Design review: a nanobody against Bacteroides acyl carrier protein

The target is an acyl carrier protein from Bacteroides, a member of the family that carries growing acyl chains between enzymes.

Target sequence: MITNEEIMDVMRAVLKTDVDESTSQNNCEKWDSMNHLNLVIELEDTFEVEFEPNEISLMKSFSDIKNIIANKLQ

Starting nanobody: EVQLVESGGGLVKPGGSLRLSCAASGFTFSTVFIFWFRQAPGKEREFVSAIDKRGSTGYADSVKGRFTISRDNAKNSLYLQMNSLRAEDTAVYYCVTYIKIGGGNYIYWGQGTLVTVSS

Computed backbone of the complex, before any changes:
């Protein structure tokens, strides 16, 4: 079972800023394209998943990440 | 040595087309996830498109329906077909991959190729 805090801890480590459940690319300046790529990599390693290209393009918020990971683990 | 070399950029009028290429060497191209990113003057680099080892693709909303990513594993090459070009597509375009080596992840960027969309 993957928790919200586990996901947000990965986001905090990669983005090097505080993160909460409302965090998105629109309100997080640190979530630029370089860090987006780093975040994809770190989420794959931490949760042992492989993201598809369409999932990466849709991954714009904590909520998106949570939903995408939940769907992949079903 | 890992190398990614983009080509095919140039000057094109709005509504025109260009095809970008990325020649890859120094790693097993067929096993990697590979991306196009771009950087417009004065802006941060942004995601354009991605393709995985199985040929599945993804696109930024701003380019969907106009750009097509593809790969040719026999030629170790990545392509971006760009149609219906607009002024806002003006940027340096990069191919990018990440490779897992010895428990680490390494991101490799090409040098970029300039696309200018102007009347």
């Amino acid at each position: 079972m993957i928790t919200n805090e586990e996901i947000m801890d990965v986001m905090r480590a990669v983005l090097k800023t505080d993160v909460d459940e409302s965090t998105s690319q629109n309100n997080c300046e640190k979530w630029d394209s370089m860090n987006h790529l780093n975040l994809v990599i770190e989420l794959e390693d931490t949760f042992e998943v492989e993201f598809e290209p369409n999932e990466i393009s849709l991954m714009k918020s904590f909520s998106d990440i949570k939903n995408i990971i939940a769907n992949k683990l079903q | 040595e890992v190398q990614l070399v983009e080509s095919g950029g140039g000057l094109v009028k709005p509504g025109g087309s260009l095809r970008l290429s990325c020649a890859a060497s120094g790693f097993t191209f067929s096993t990697v996830f590979i991306f196009w990113f771009r950087q417009a003057p004065g802006k941060e680099r942004e995601f354009v498109s991605a393709i995985d080892k199985r040929g599945s693709t993804g696109y930024a909303d701003s380019v969907k329906g106009r750009f097509t990513i593809s790969r040719d594993n026999a030629k170790n090459s990545l392509y971006l077909q760009m149609n219906s070009l607009r002024a806002e597509d003006t940027a340096v375009y990069y191919c990018v991959t990440y490779i897992k080596i010895g428990g680490g992840n390494y991101i490799y960027w090409g040098q970029g190729t300039l696309v200018t969309v102007s009347s």

The site is largely helical, with target Met34, Leu37, Val40, Ile41 and Pro53 alongside the acidic Glu44, Asp45, Glu50 and Glu52. Numbering runs sequentially along each chain, not by an antibody scheme, and every mutation is in the binder. All structures and binding effects here come from computation, not measurement.

1. Glycine 58 goes to phenylalanine and tyrosine 59 to asparagine in CDR2, where the originals graze target Pro53, Asn54 and Ser57. The pair leaves the predicted hold far looser than the starting design's. No reliable pose emerges, so contacts cannot explain the loss.

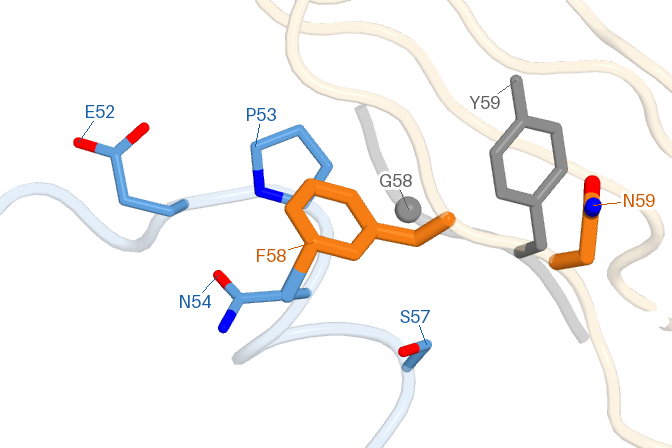
Glycine 58 to phenylalanine and tyrosine 59 to asparagine, with old side chains gray, new ones orange, and target Glu52, Pro53, Asn54 and Ser57 blue. In every panel, a dashed line is a polar contact in that particular model; only those that persist from model to model count as bonds in the text.

2. Phenylalanine 33 goes to isoleucine, alanine 50 to tryptophan and asparagine 105 to valine. Phe33 rests on target Glu52, Pro53 and Ile56, Ala50 skims target Pro53, and Asn105 meets target Ile41 and hydrogen-bonds to Asp45. Predicted binding worsens sharply. The mutant cannot be placed with confidence, and no single mutation can be blamed.

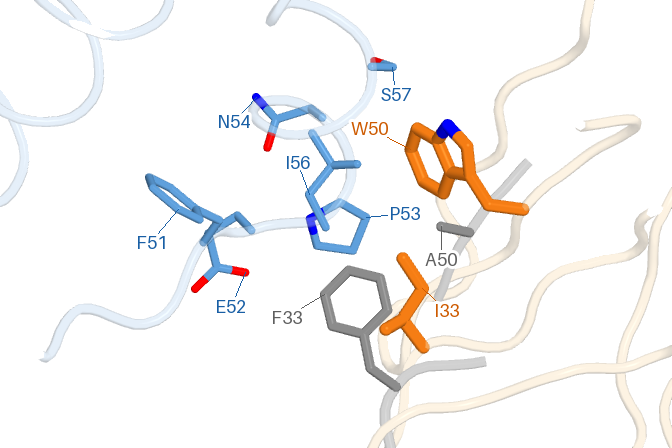
Phenylalanine 33 to isoleucine and alanine 50 to tryptophan, near target Pro53 and Ile56.

3. Alanine 50 goes to leucine and threonine 57 to aspartate. Both originals brush target Pro53, the threonine also Asn54. Where these mutations are made, computed affinity slips. The pose is uncertain, though added bulk or another charge facing an acidic surface could be responsible.

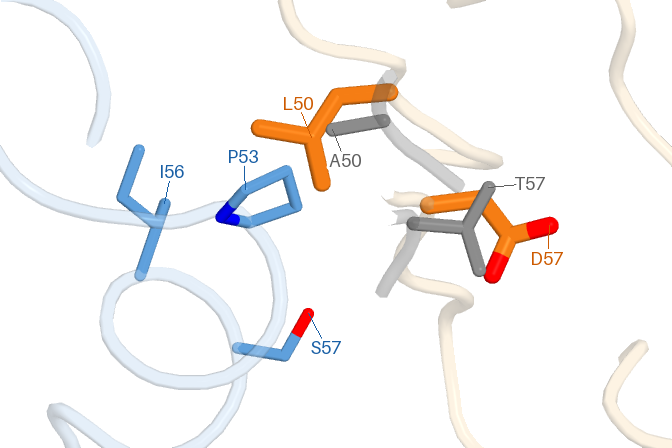
Alanine 50 to leucine and threonine 57 to aspartate, near target Pro53, Ile56 and Ser57.

4. Tyrosine 98 goes to tryptophan in CDR3. The tyrosine lies against target Leu37 and Ile41 and hydrogen-bonds to Glu44. Due to this mutation, the modelled interaction is reinforced, and the mutant becomes the current lead. Trp98 covers target Val40, Ile41 and Glu44, so its broader ring probably outweighs the lost hydrogen bond.

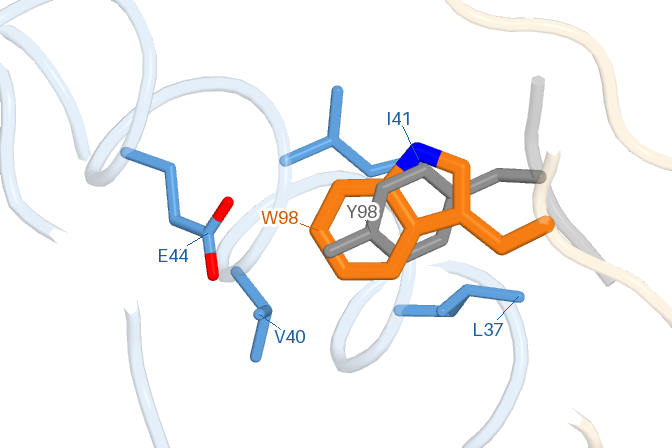
Tyrosine 98 to tryptophan, with target Leu37, Val40, Ile41 and Glu44.

5. Alanine 50 goes to glycine and tyrosine 59 to threonine, at light contacts with target Pro53 and Ser57 respectively. Carrying both, the binder is expected to attach far less firmly. The light contacts persist, but salt bridges to target Lys60 and Glu44 disappear, suggesting a shift in how the binder sits.

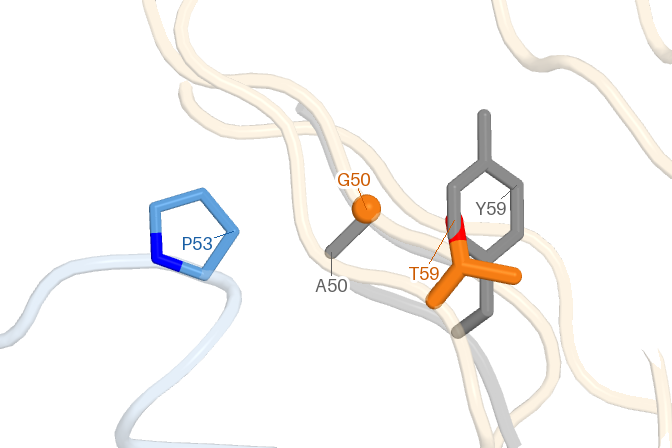
Alanine 50 to glycine and tyrosine 59 to threonine, with target Pro53.

6. Phenylalanine 33 goes to leucine in CDR1 and serine 56 to asparagine in CDR2. Phe33 presses on target Pro53 and Ile56, while Ser56 grazes target Glu52 and Pro53. The pair leaves the predicted hold tighter and is carried forward. Leu33 touches only lightly, Asn56 settles against target Pro53, and binder Arg54 gains a salt bridge to target Glu50. Either mutation could account for the gain.

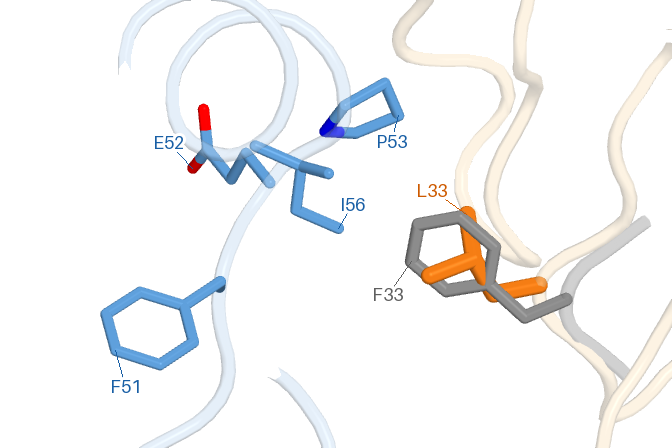
Phenylalanine 33 to leucine, with target Phe51, Glu52, Pro53 and Ile56.

7. Asparagine 56, against target Pro53, goes to arginine, and isoleucine 107, against target Ile41, to valine. Predicted binding holds, and the current lead stays. Val107 meets target Leu37, and Arg56 forms a salt bridge with target Glu52. Binder Arg54 loses its bridge to target Glu50, perhaps cancelling the benefit.

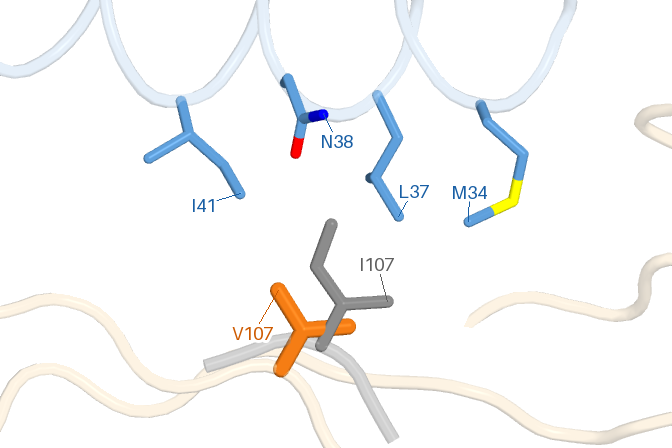
Isoleucine 107 to valine, with target Met34, Leu37, Asn38 and Ile41.

8. Asparagine 56 goes to lysine and tyrosine 59 to histidine. The originals rest on target Pro53 and skim Ser57 respectively. Computed affinity is preserved, and neither mutation is kept. His59 remains peripheral, while Lys56 pairs with target Glu52, a bridge that apparently adds little.

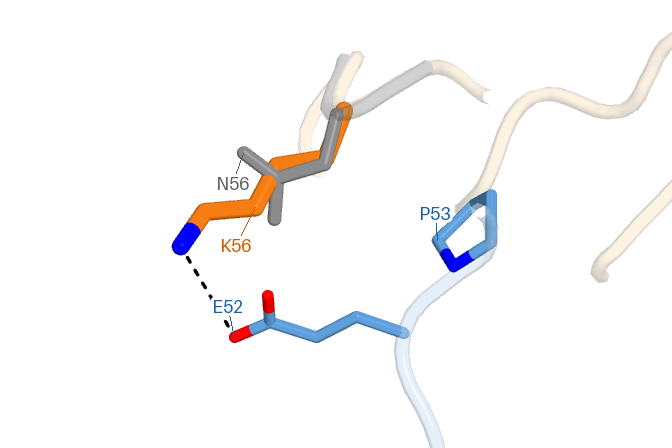
Asparagine 56 to lysine, with target Glu52 and Pro53.

9. Isoleucine 107, which leans on target Ile41 from CDR3, goes to tyrosine. Due to this mutation, the modelled interaction is badly undermined. Tyr107 contacts target Leu37 and Ile41 and hydrogen-bonds to Leu37 and Asn38, but binder Lys53 loses its bridge to target Glu50. Accommodating the large polar ring may cost more than those bonds return.

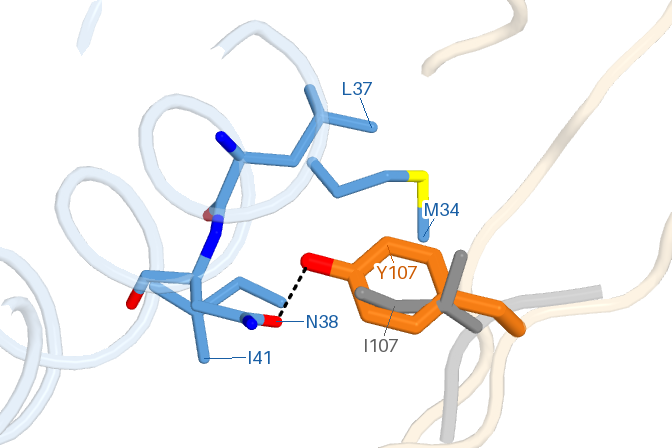
Isoleucine 107 to tyrosine, with target Leu37, Asn38 and Ile41.

10. Isoleucine 107, against target Ile41, goes to valine alone. Carrying it, the binder is expected to attach about as firmly, and isoleucine stays. Val107 only brushes target Leu37 and Ile41, so close packing here seems dispensable.

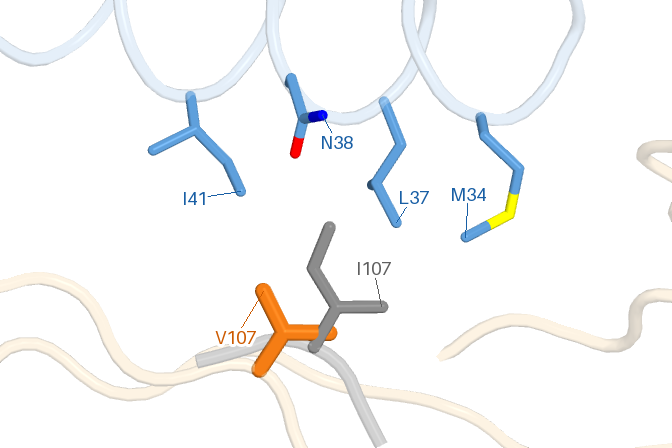
Isoleucine 107 to valine, with target Leu37 and Ile41.

11. Phenylalanine 29 goes to serine, valine 32 to tyrosine and asparagine 56 to arginine. The two CDR1 originals make no lasting contact, while Asn56 rests on target Pro53. The trio leaves the predicted hold tighter, and this mutant becomes the current lead. Ser29 stays unengaged, Tyr32 lies against target Glu44 and Glu50 and hydrogen-bonds to the former, and Arg56 bridges to target Glu52. Binder Trp98 and Lys100 regain target Glu44, though bridges to Glu50 are lost. Since Arg56 brings no evident gain in mutant 7, Tyr32 is a plausible contributor, but it is not isolated.

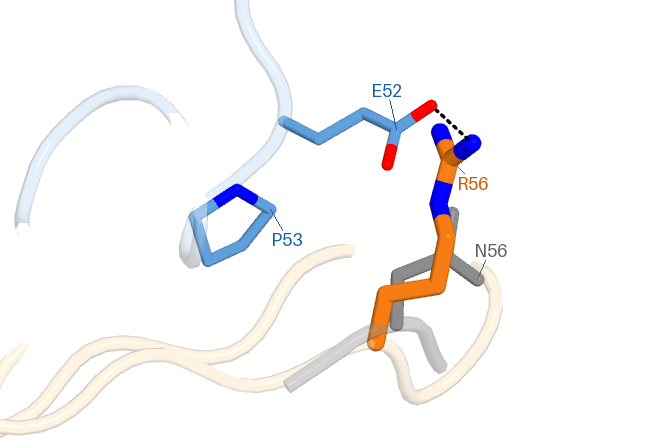
Asparagine 56 to arginine, with target Glu52 and Pro53.

12. Aspartate 52, against target Pro53, goes to arginine, and tryptophan 98, over target Val40, Ile41 and Glu44, returns to tyrosine. Predicted binding worsens greatly. Arg52 bridges to target Glu44 and Glu50, but binder Tyr32 loses target Glu44, and Tyr98 misses target Val40. The arginine may displace Tyr32, compounding the loss of tryptophan.

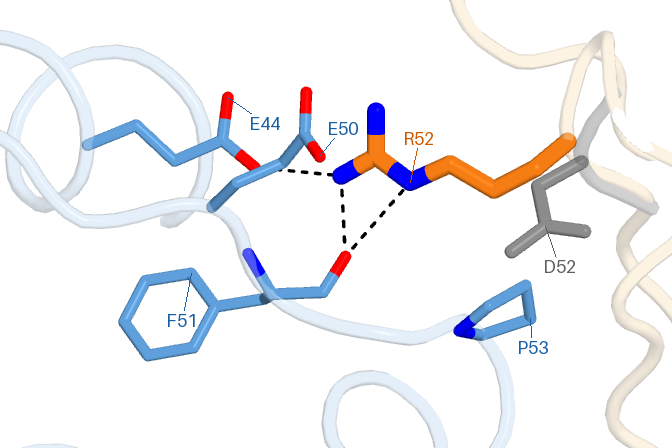
Aspartate 52 to arginine, with target Glu44, Glu50, Phe51 and Pro53.

13. Tyrosine 32, on target Glu44 and Glu50, goes to serine, and arginine 56, paired with target Glu52, to asparagine. Where both are made, computed affinity slips. Ser32 makes no stable contact and Asn56 returns to target Pro53. Losing the ring, the bridge or both probably explains the decline.

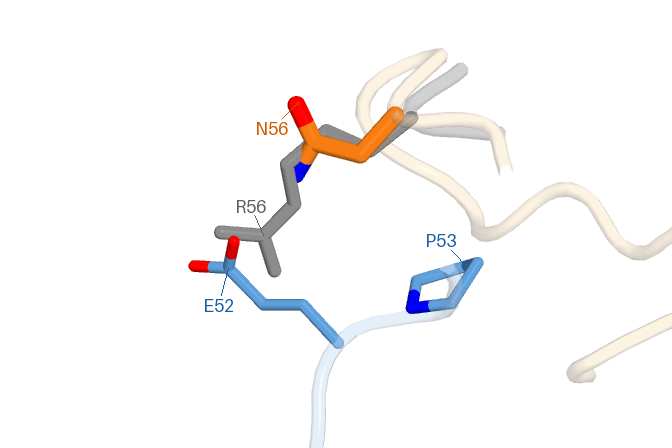
Arginine 56 to asparagine, with target Glu52 and Pro53.

14. Isoleucine 107, still against target Ile41 in the current lead, goes to valine. The modelled interaction is essentially undisturbed, and the mutation is not kept. Val107 leans on target Leu37 instead, apparently an even exchange of hydrophobic contacts.

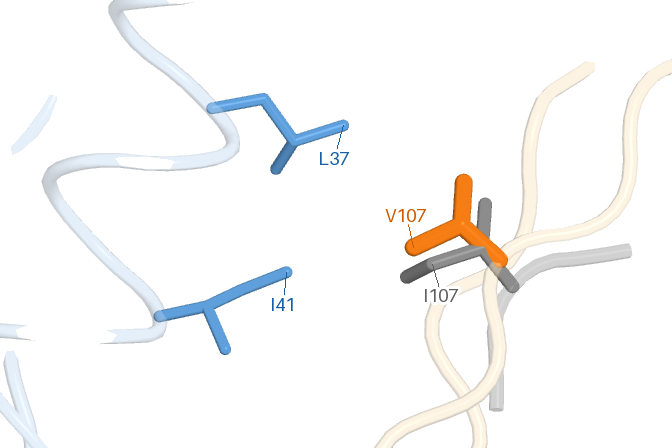
Isoleucine 107 to valine, beside target Leu37 and Ile41.

15. Tyrosine 32, on target Glu44 and Glu50, goes to serine, and leucine 33, on target Pro53, to isoleucine. Carrying these, the binder is expected to attach much less firmly. Ile33 keeps target Pro53, but Ser32 is disengaged and binder Phe47 loses a backbone hydrogen bond to target Ser33. Isoleucine's branching near the backbone may add to the cost of removing the ring.

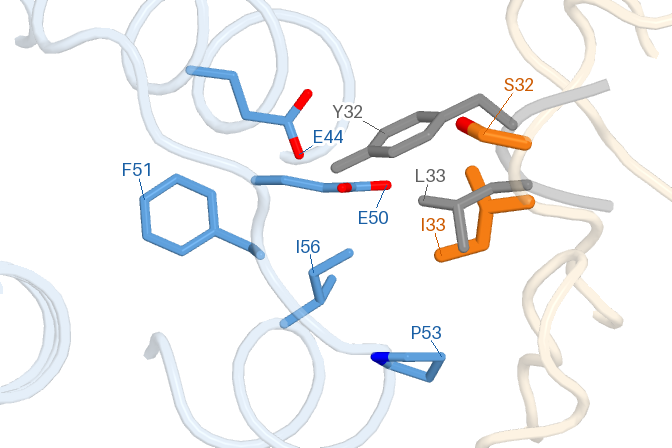
Tyrosine 32 to serine and leucine 33 to isoleucine, with target Glu44, Glu50 and Pro53.

16. Glycine 58, which skims target Pro53, Asn54 and Ser57, goes to histidine. This leaves the predicted hold far looser than the current lead's. His58 presses on target Pro53, while binder Tyr32 parts from target Glu44. Bulk here may lever the binder out of position, which would also fit mutant 1.

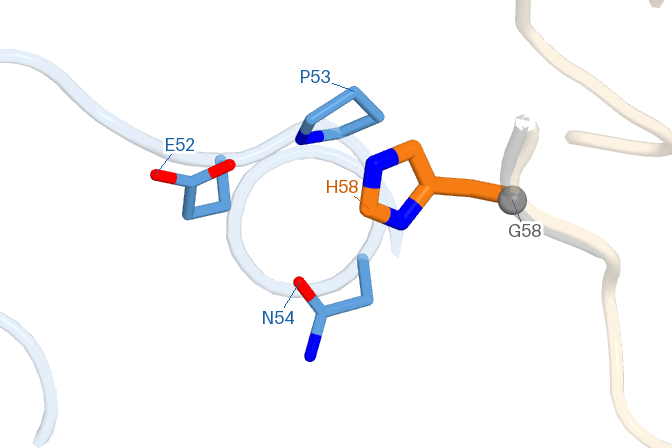
Glycine 58 to histidine, with the old binder overlaid on the new pose, near target Glu52, Pro53 and Asn54.

17. Arginine 56 goes to proline and asparagine 105 to arginine. Arg56 pairs with target Glu52, while Asn105 touches target Ile41 and hydrogen-bonds to Asp45. Predicted binding worsens markedly. Pro56 merely grazes target Pro53, and Arg105 bridges to target Glu44, which loses its packing with binder Tyr32 and Trp98. The arginine may crowd those rings, and proline may distort CDR2.

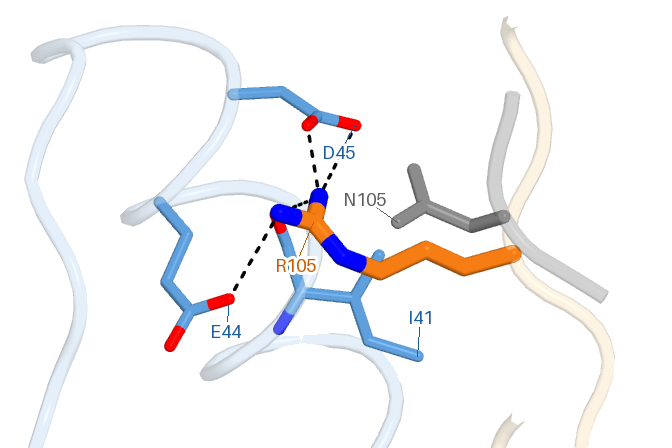
Asparagine 105 to arginine, with target Ile41, Glu44 and Asp45.

The best design is mutant 11, predicted to bind far better than the start, with a confidently modelled interface. It carries phenylalanine 29 to serine, valine 32 to tyrosine, phenylalanine 33 to leucine, serine 56 to arginine and tyrosine 98 to tryptophan.

Final sequence: EVQLVESGGGLVKPGGSLRLSCAASGFTSSTYLIFWFRQAPGKEREFVSAIDKRGRTGYADSVKGRFTISRDNAKNSLYLQMNSLRAEDTAVYYCVTWIKIGGGNYIYWGQGTLVTVSS

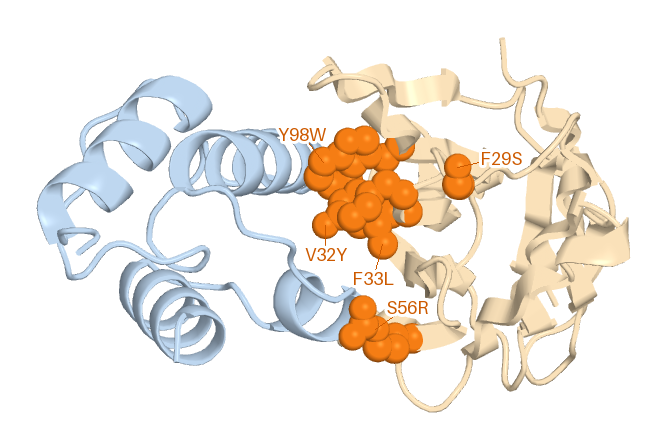
The final complex, with the target pale blue, the binder pale orange and side chains that differ from the start as orange spheres.

The predictions favor aromatic rings around target Glu44. Tryptophan at binder position 98, reaching target Val40 and Ile41, is the only gain shown in isolation, while tyrosine at 32 has support from combined mutations. Binder Leu33 and Arg56 suit target Pro53 and Glu52, though their separate contributions are unresolved, and binder position 107 accepts isoleucine or valine. The modelled interface also uses binder Lys100 and Asn105 against target Glu44 and Asp45, binder Asp61 against target Lys60, and framework aromatics against target Ser33 and Met34.

The predictions disfavor bulk at binder Gly58 and tyrosine at 107. Every mutant that replaces binder Ala50 or Tyr32 also fares worse, as do those with arginine at 52 or 105, although each carries another mutation. Despite the target's acidity, a new salt bridge is no assurance of better predicted binding, particularly when it disturbs the rings around target Glu44.